Mutating a minibinder against a putative Bdellovibrio acetyltransferase

The target was a putative acetyltransferase from Bdellovibrio, or possibly one domain of it: MKVENRLNDKFVLAIPGAGEGVLSYRRGRNNALDLYSTVVPEAARGQNLGDKLVRAALDFAKQEGVKVIPTCPYVAHWFSKHPEESGMLL

The starting design was a helical minibinder of 72 residues: SLSARDVAQVAVEVEPPLAEFEEMVRDYLGGNRRAKEEARRLLEEHIADNPGLTAGERRSIEEYIAVVERLL

Backbone model:
């Protein structure tokens, strides 16, 4: 499965026949990625799609040389479990 | 840190594996019975406010409620 970045809008993971997982973002202070909403379709429960979406956002932020803001509660939780990525937080 | 409202929101929007959700309840709401009761109330409210939920959707939310109840 691959995550598409719809620039300045959202990261999308299409699930054939089941809809889309979405991590929505906007630009914040210092051009950081403000990751403000994560929604995963019910059919994908337990497939760790939230992790794939967050990792795609981090890869993009690293490529752009910017930080992220974990406004979404799921993203904040994700960082609490992955302290090795805490340097990416604004 | 995540509030009871945040934890309930993750359940209904992200639907994480039950083991991960249990970990969230312990990590963010552990030691705070009132917060756990609030999370349960918010999940129950979601069912009540959304009569269009499928039986599967309702059952999933009831599983998260059961996790919170076990940890009260």
């Amino acid at each position: 499965m691959k995550v598409e970045n719809r620039l300045n809008d959202k990261f999308v993971l299409a699930i054939p026949g089941a809809g889309e997982g979405v991590l929505s973002y906007r630009r914040g202070r210092n051009n950081a990625l403000d990751l403000y909403s994560t929604v995963v379709p019910e059919a994908a429960r337990g497939q760790n799609l939230g992790d794939k979406l967050v990792r795609a956002a981090l890869d993009f932020a690293k490529q752009e040389g910017v930080k992220v803001i974990p406004t979404c509660p799921y993203v904040a939780h994700w960082f609490s479990k992955h302290p090795e990525e805490s340097g990416m937080l604004l | 840190s995540l509030s009871a409202r945040d934890v309930a929101q993750v359940a209904v929007e992200v639907e994480p594996p039950l083991a991960e959700f249990e970990e969230m309840v312990r990590d963010y709401l552990g030691g705070n019975r009132r917060a756990k009761e609030e999370a349960r109330r918010l999940l129950e409210e979601h069912i009540a406010d959304n009569p269009g939920l499928t039986a599967g959707e309702r059952r999933s939310i009831e599983e998260y409620i059961a996790v919170v109840e076990r940890l009260l």

The site on the target had two parts. A strand carrying Thr38 and Val39 led into a loop region with Val40, Pro41, Glu42, Arg45 and Gly46, while a helix presented Pro73, Tyr74, Ala76, His77, Ser80 and Lys81. Every structure and effect on binding described here was computed by a predictive model, and none was measured. Each candidate was made from the best design so far, called the template, and compared with it.

The first candidate was P17L+S60D. The binder's Pro17, in the loop after helix 1, rested against target Gly46, and its Ser60, in helix 4, grazed target Glu42 and Arg45. Predicted binding was greatly reduced. The model could not place this binder reliably, so there were no new contacts to read. Losing proline may have loosened the loop, or aspartate may have been repelled by Glu42.

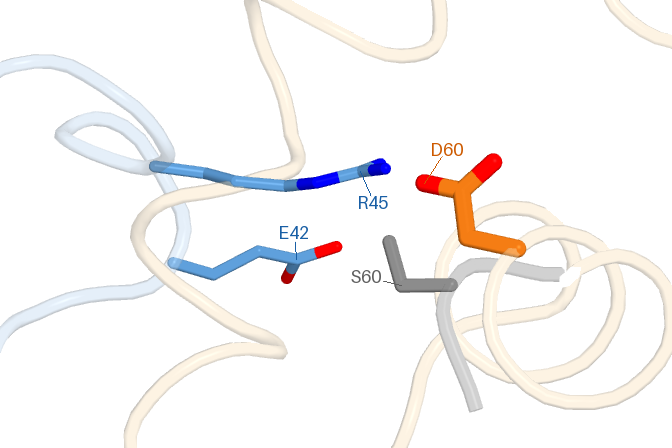
S60D near target Glu42 and Arg45, overlaid on the template's pose, with the old side chain gray, the new one orange and target residues blue. Throughout, dashed lines are the polar contacts of just the one model drawn; the text counts only contacts that most of the models share.

E37R+G52D changed the binder's Glu37 in helix 3 and Gly52 in a loop, neither of which had a steady contact with the target. This candidate came out ahead in the prediction and became the template. The new residues also stayed off the interface, and binder Glu57 ceased to pack against target Glu42. The contacts did not explain the gain.

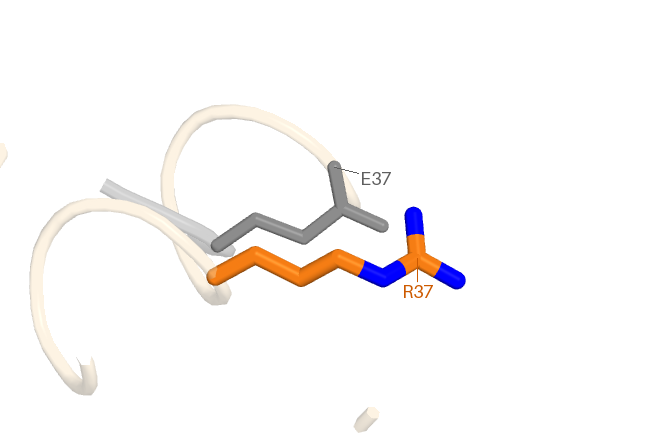
E37R, with no target residue near enough to draw.

Next came V14T+Y64E. Binder Val14, in helix 1, lay against target Thr38, Val40 and Tyr74, while binder Tyr64, in helix 4, hydrogen-bonded to target Arg45. The modelled interaction got stronger, and both mutations were carried forward. Thr14 still touched Thr38 and Tyr74, and Glu64 formed a salt bridge with Arg45. That arginine also gained a salt bridge with binder Glu15 and hydrogen bonds to the backbone of Glu15 and Pro16, although binder Asp27 lost its bridge to target Lys81. Better engagement of the positive arginine was a plausible cause, but neither mutation was tested alone.

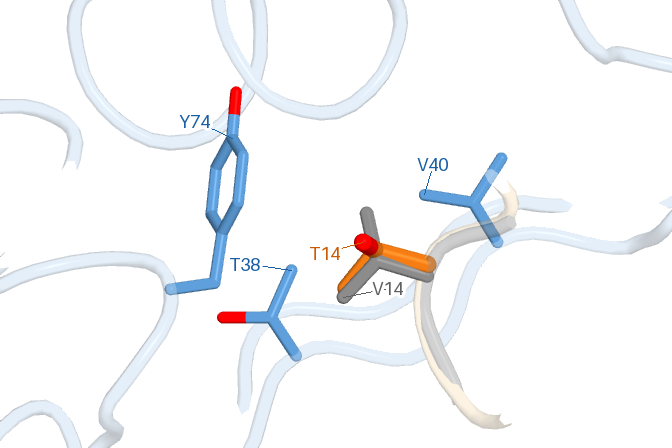
V14T beside target Thr38, Val40 and Tyr74.

D6M+E64Y replaced binder Asp6, which sat in helix 1 against target Pro73, and exchanged the glutamate paired with target Arg45 for the original tyrosine. It ranked far worse, and no dependable binding position emerged. Tyrosine cannot form the salt bridge, which probably contributed. Earlier designs had docked with Tyr64, however, so suspicion also fell on the methionine.

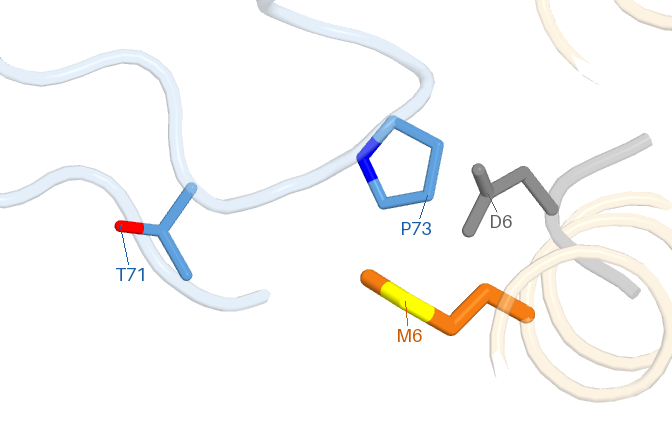
D6M near target Thr71 and Pro73.

In D6N+P16L, the binder aspartate touching target Pro73 became its neutral amide, and binder Pro16, whose backbone hydrogen-bonded to target Arg45, became leucine. Predicted affinity was much lower, with the binder's placement uncertain. Asparagine keeps roughly the shape of aspartate, so any cost there might have come from the lost charge. Proline restricts the backbone, and may have held the loop ready for Arg45.

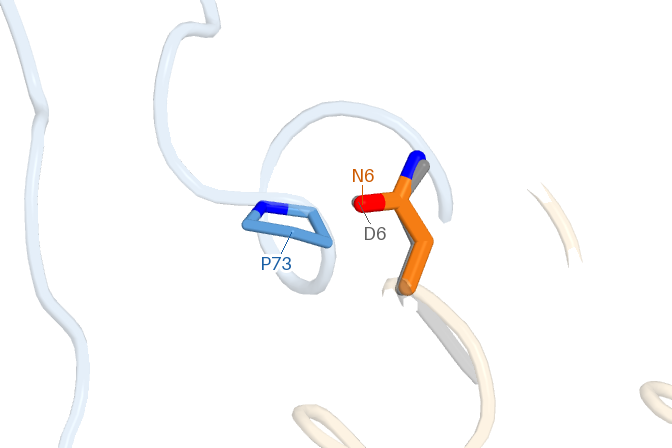
D6N beside target Pro73, superimposed on the template's pose.

D6L+E57L put leucine in place of two binder acids, Asp6 against target Pro73 and Glu57, which in this template again reached target Glu42 from helix 4. The candidate fell far behind in the prediction and yielded no trustworthy complex. Hydrophobic side chains generally pay off when buried, and these positions may have been too exposed.

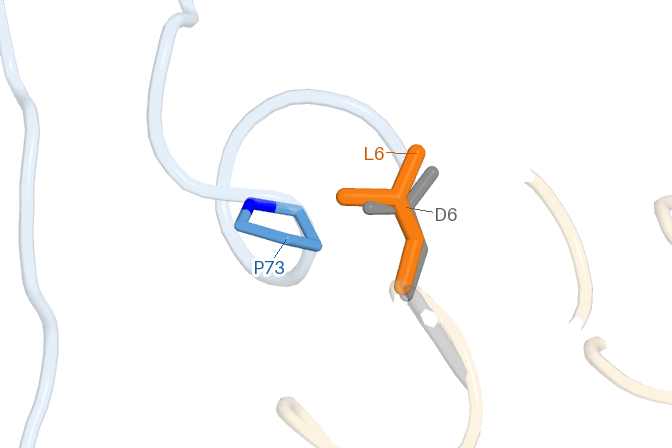
D6L next to target Pro73.

Q9V+E20T altered binder Gln9, which leaned on target Pro73 from helix 1, and binder Glu20, which hydrogen-bonded to target His77 from helix 2. The modelled interaction became much weaker. Val9 had no consistent contact and Thr20 only brushed His77, and the return of the bridge between binder Asp27 and target Lys81 did not compensate. The shorter side chains probably lacked reach, and both branch at the beta carbon, which helices tend to disfavor.

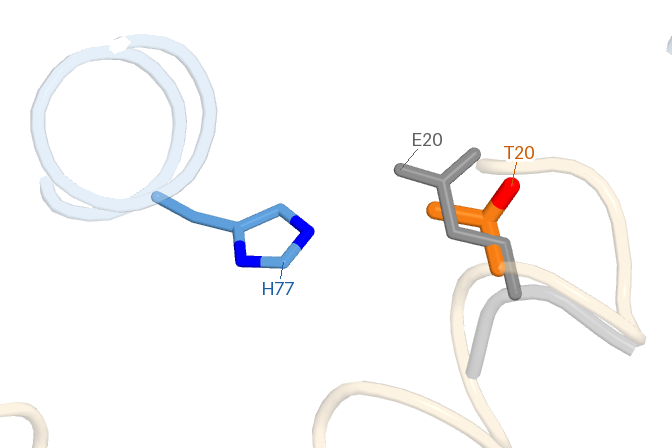
E20T near target His77.

The next candidate, D6A+T14Y, changed the binder's Asp6, on target Pro73, together with its Thr14, on target Thr38 and Tyr74. Predicted binding dropped sharply, and the model settled on no convincing arrangement. A tyrosine ring may have been too large for the space between the target's strand and helix, though the loss of Asp6 could also have mattered.

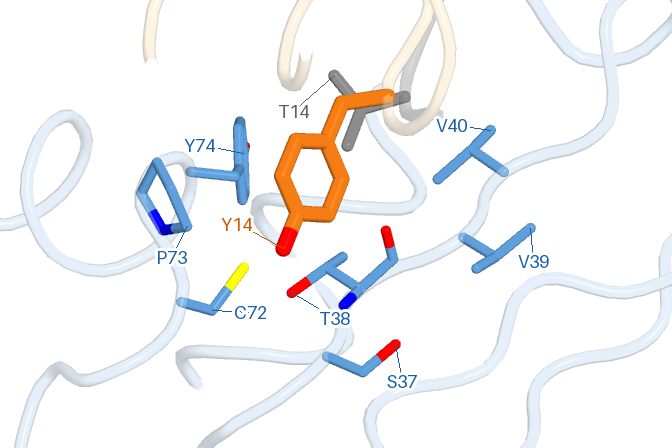
T14Y overlaid on the template's pose, among target residues including Thr38, Val40, Pro73 and Tyr74.

P16L+E20R combined mutations at binder Pro16, whose backbone bonded to target Arg45, and binder Glu20, the partner of target His77. This pair ranked far below the template and could not be docked with confidence. A looser loop was again a possible cause, as was a long, positive side chain where an acid had met the histidine.

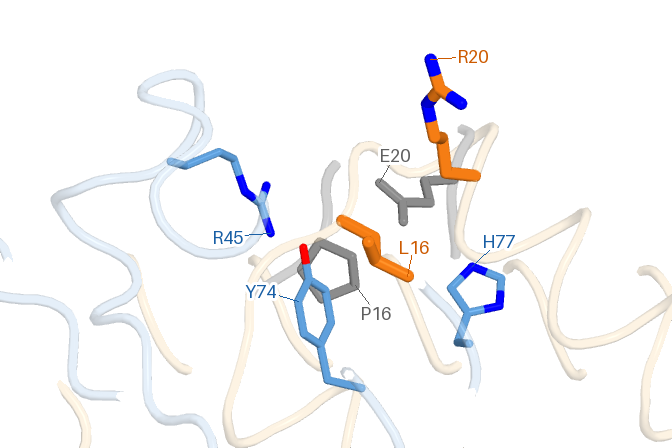
P16L+E20R with target Arg45, Tyr74 and His77.

L18Q was a single mutation in helix 2, where binder Leu18 made only glancing contact with target Arg45. Predicted affinity was far lower. Gln18 touched the arginine just as lightly, but binder Glu15 and Glu64 both lost their salt bridges to it, and Glu15 gained a hydrogen bond to the backbone of target Glu42. The leucine probably helped position its neighbors around Arg45, a role that its own slight contact concealed.

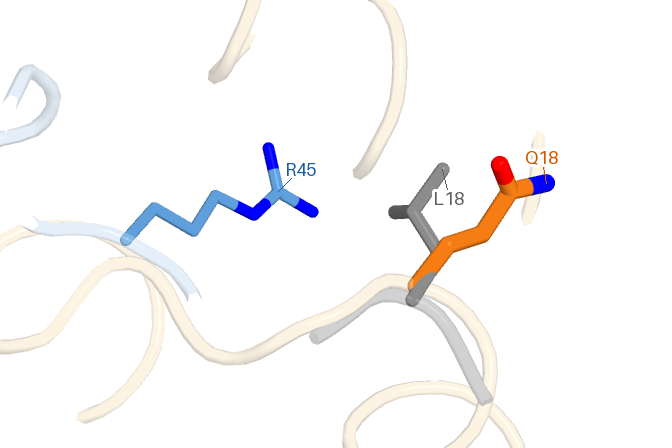
L18Q beside target Arg45.

N32D changed a binder loop asparagine that had no lasting contact with the target. Predicted binding was improved, and this candidate became the template. Asp32 made no steady contact either, so the interface offered no explanation. An effect on loop conformation or overall charge was conceivable.

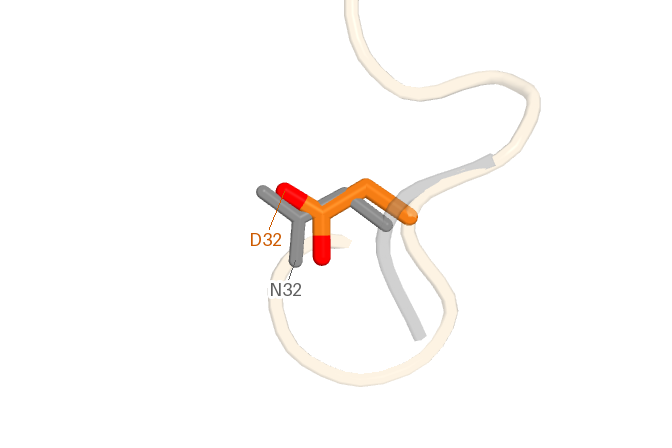
N32D, with no target residue within drawing range.

P16M replaced only the binder proline whose backbone accepted a hydrogen bond from target Arg45. It came out behind in the prediction. Met16 packed against target Tyr74, and binder Thr14 and Glu15 gained hydrogen bonds to the backbone of target Thr38 and Val40, respectively. However, the loop lost its backbone bonds to Arg45, and binder Tyr28 lost its hydrogen bond to target His77. Together with the leucine candidates, this suggested that proline held a loop shape worth more than the new contacts.

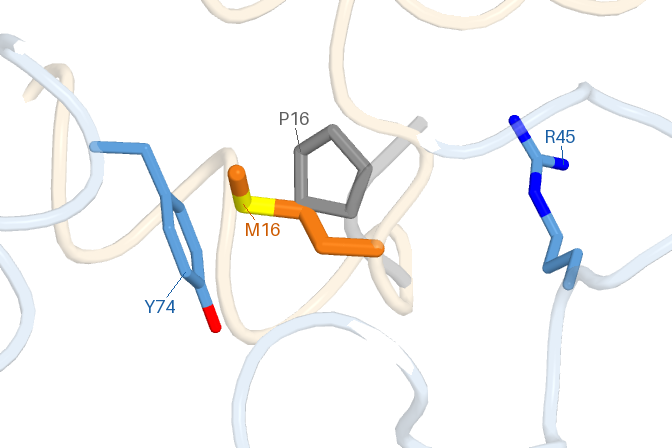
P16M with target Arg45 and Tyr74.

E15N shortened and neutralized the neighboring binder residue, which lay against target Glu42 and Arg45 and bonded to the latter through its backbone. The candidate ranked better and took over as the template. Asn15 kept that backbone bond, added a hydrogen bond to the backbone of target Val40, and packed against target Pro41 and Glu42. The amide probably suited the exposed backbone while removing a negative charge from beside Glu42.

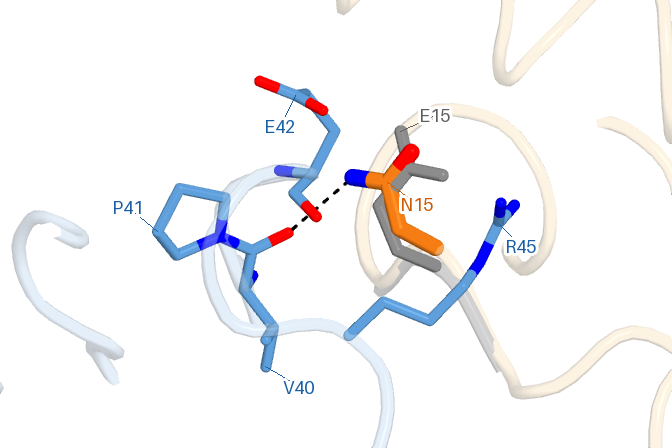
E15N among target Val40, Pro41, Glu42 and Arg45.

V10R introduced arginine in helix 1, where binder Val10 nestled against target Pro73 and Tyr74. The modelled interaction was far weaker, and no reliable complex was found. A long, charged side chain was probably hard to accommodate against those rings.

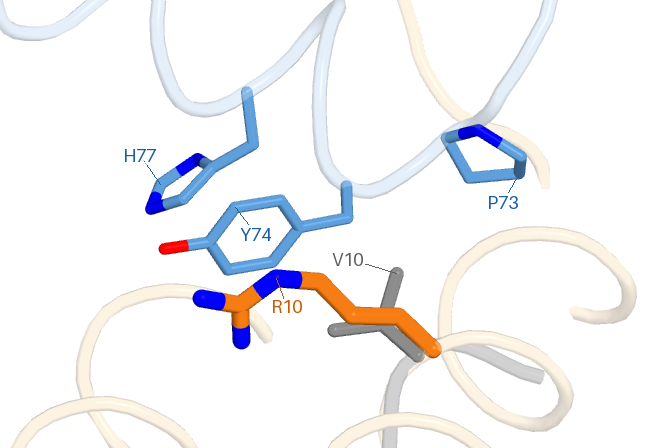
V10R near target Pro73, Tyr74 and His77.

T14P changed the binder threonine that now touched target Thr38, Val40 and Tyr74. Predicted binding was strongly reduced. Pro14 still met Thr38 and Tyr74 but not Val40, and binder Asn15 lost its backbone bond to target Arg45. Proline lacks the amide hydrogen that a helix uses, and may have distorted the end of helix 1 and the following loop.

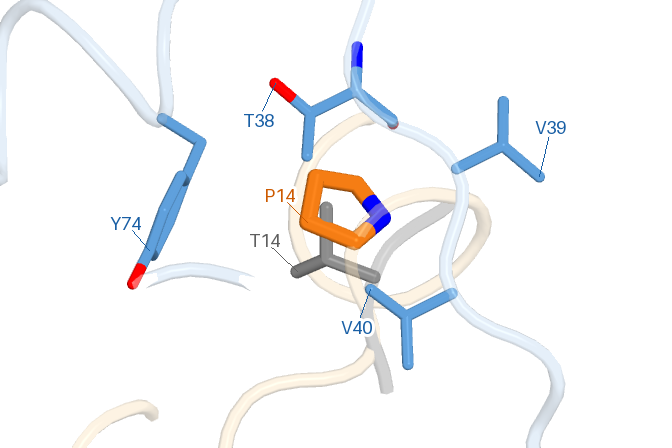
T14P beside target Thr38, Val39, Val40 and Tyr74.

D6E lengthened the binder acid on target Pro73 by one methylene group. Predicted binding was essentially unchanged, and the template kept Asp6. Glu6 touched the same proline. This fit a preference for negative charge here without proving it, since every neutral replacement had come with a second mutation.

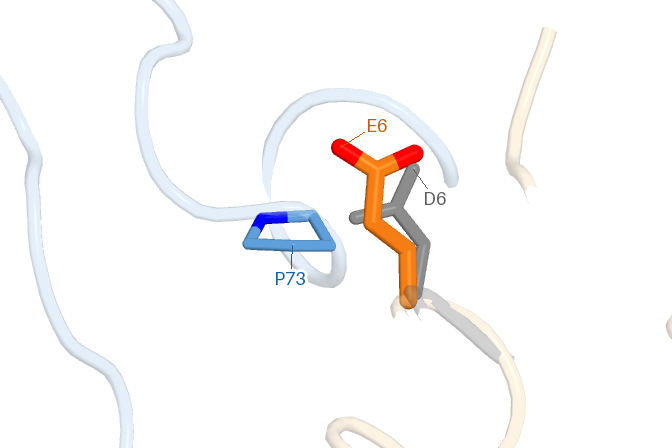
D6E against target Pro73.

With V10W, a large aromatic residue took the place of the binder valine on target Pro73 and Tyr74. The candidate ranked much worse. Trp10 packed against target Tyr74 and His77 and no longer touched Pro73. Since tryptophan and arginine both fared poorly, size probably mattered here, and hydrophobicity alone seemed insufficient.

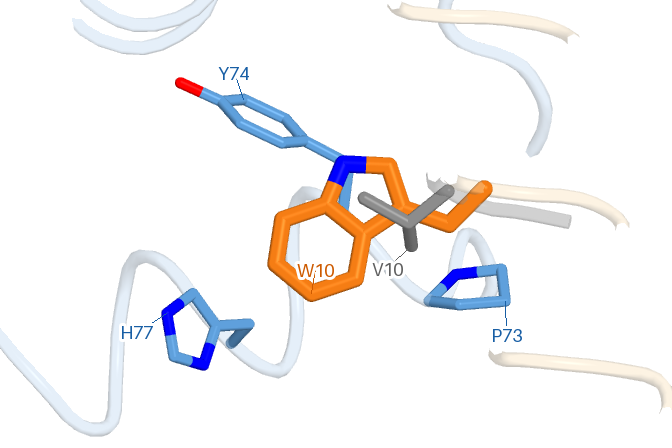
V10W with target Pro73, Tyr74 and His77.

D6S+E64K shrank the binder residue on target Pro73 and reversed the charge of binder Glu64, a salt-bridge partner of target Arg45. Predicted affinity fell a long way. Ser6 still touched Pro73, but Lys64 had no stable contact, and binder Asn15, Pro16 and Ser60 all lost hydrogen bonds to Arg45. Repulsion between lysine and arginine was the likeliest reading, although a contribution from serine could not be excluded.

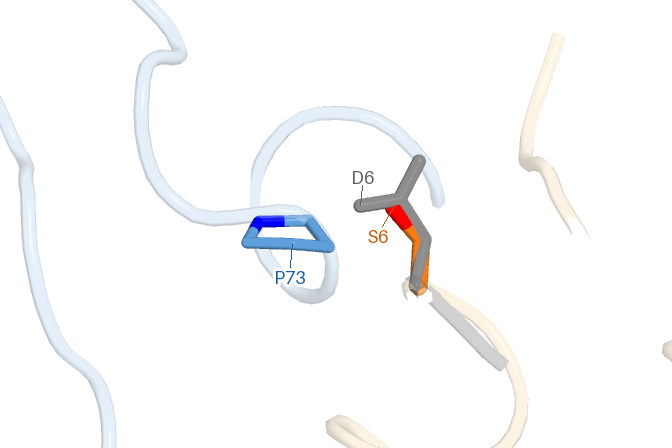
D6S beside target Pro73.

The best design overall was the E15N candidate, which carried V14T+E15N+N32D+E37R+G52D+Y64E and ranked far better than the start, with a confidently predicted interface: SLSARDVAQVAVETNPPLAEFEEMVRDYLGGDRRAKREARRLLEEHIADNPDLTAGERRSIEEEIAVVERLL

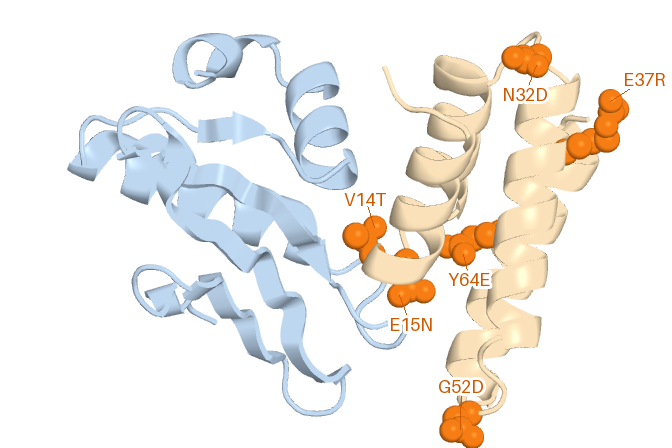
The final complex, with the target pale blue, the binder pale orange and side chains that differ from the start as orange spheres.

Taken together, the predictions favored a binder that surrounded target Arg45, using acids at positions 63 and 64, a hydrogen-bonding serine at 60, leucine at 18 and the loop backbone at 15 and 16. They preferred neutral asparagine at 15, near target Val40 and Glu42, and proline at 16. Along helix 1, they favored compact side chains, with valine at 10 against target Pro73 and Tyr74 and threonine at 14 against target Thr38, Val40 and Tyr74. The backbone of binder Glu13 paired with that of target Val40, while binder Leu2, Gln9 and either acid at 6 covered Pro73. From helix 2, Met24 and Tyr28 met target His77, Tyr28 also bonded to target Ser80, and Asp27 paired with target Lys81, though these binder positions were never varied.

The predictions disfavored bulky residues at binder position 10, proline at 14, glutamine at 18 and the loss of Pro16. Less certainly, because the mutations came in pairs, they argued against lysine at 64, tyrosine at 14, neutral residues at 6 and the replacements tried at 9, 17, 20, 57 and 60. They also favored Asp32 and the combination of Arg37 and Asp52 on the binder, away from the interface, for reasons the contacts did not reveal.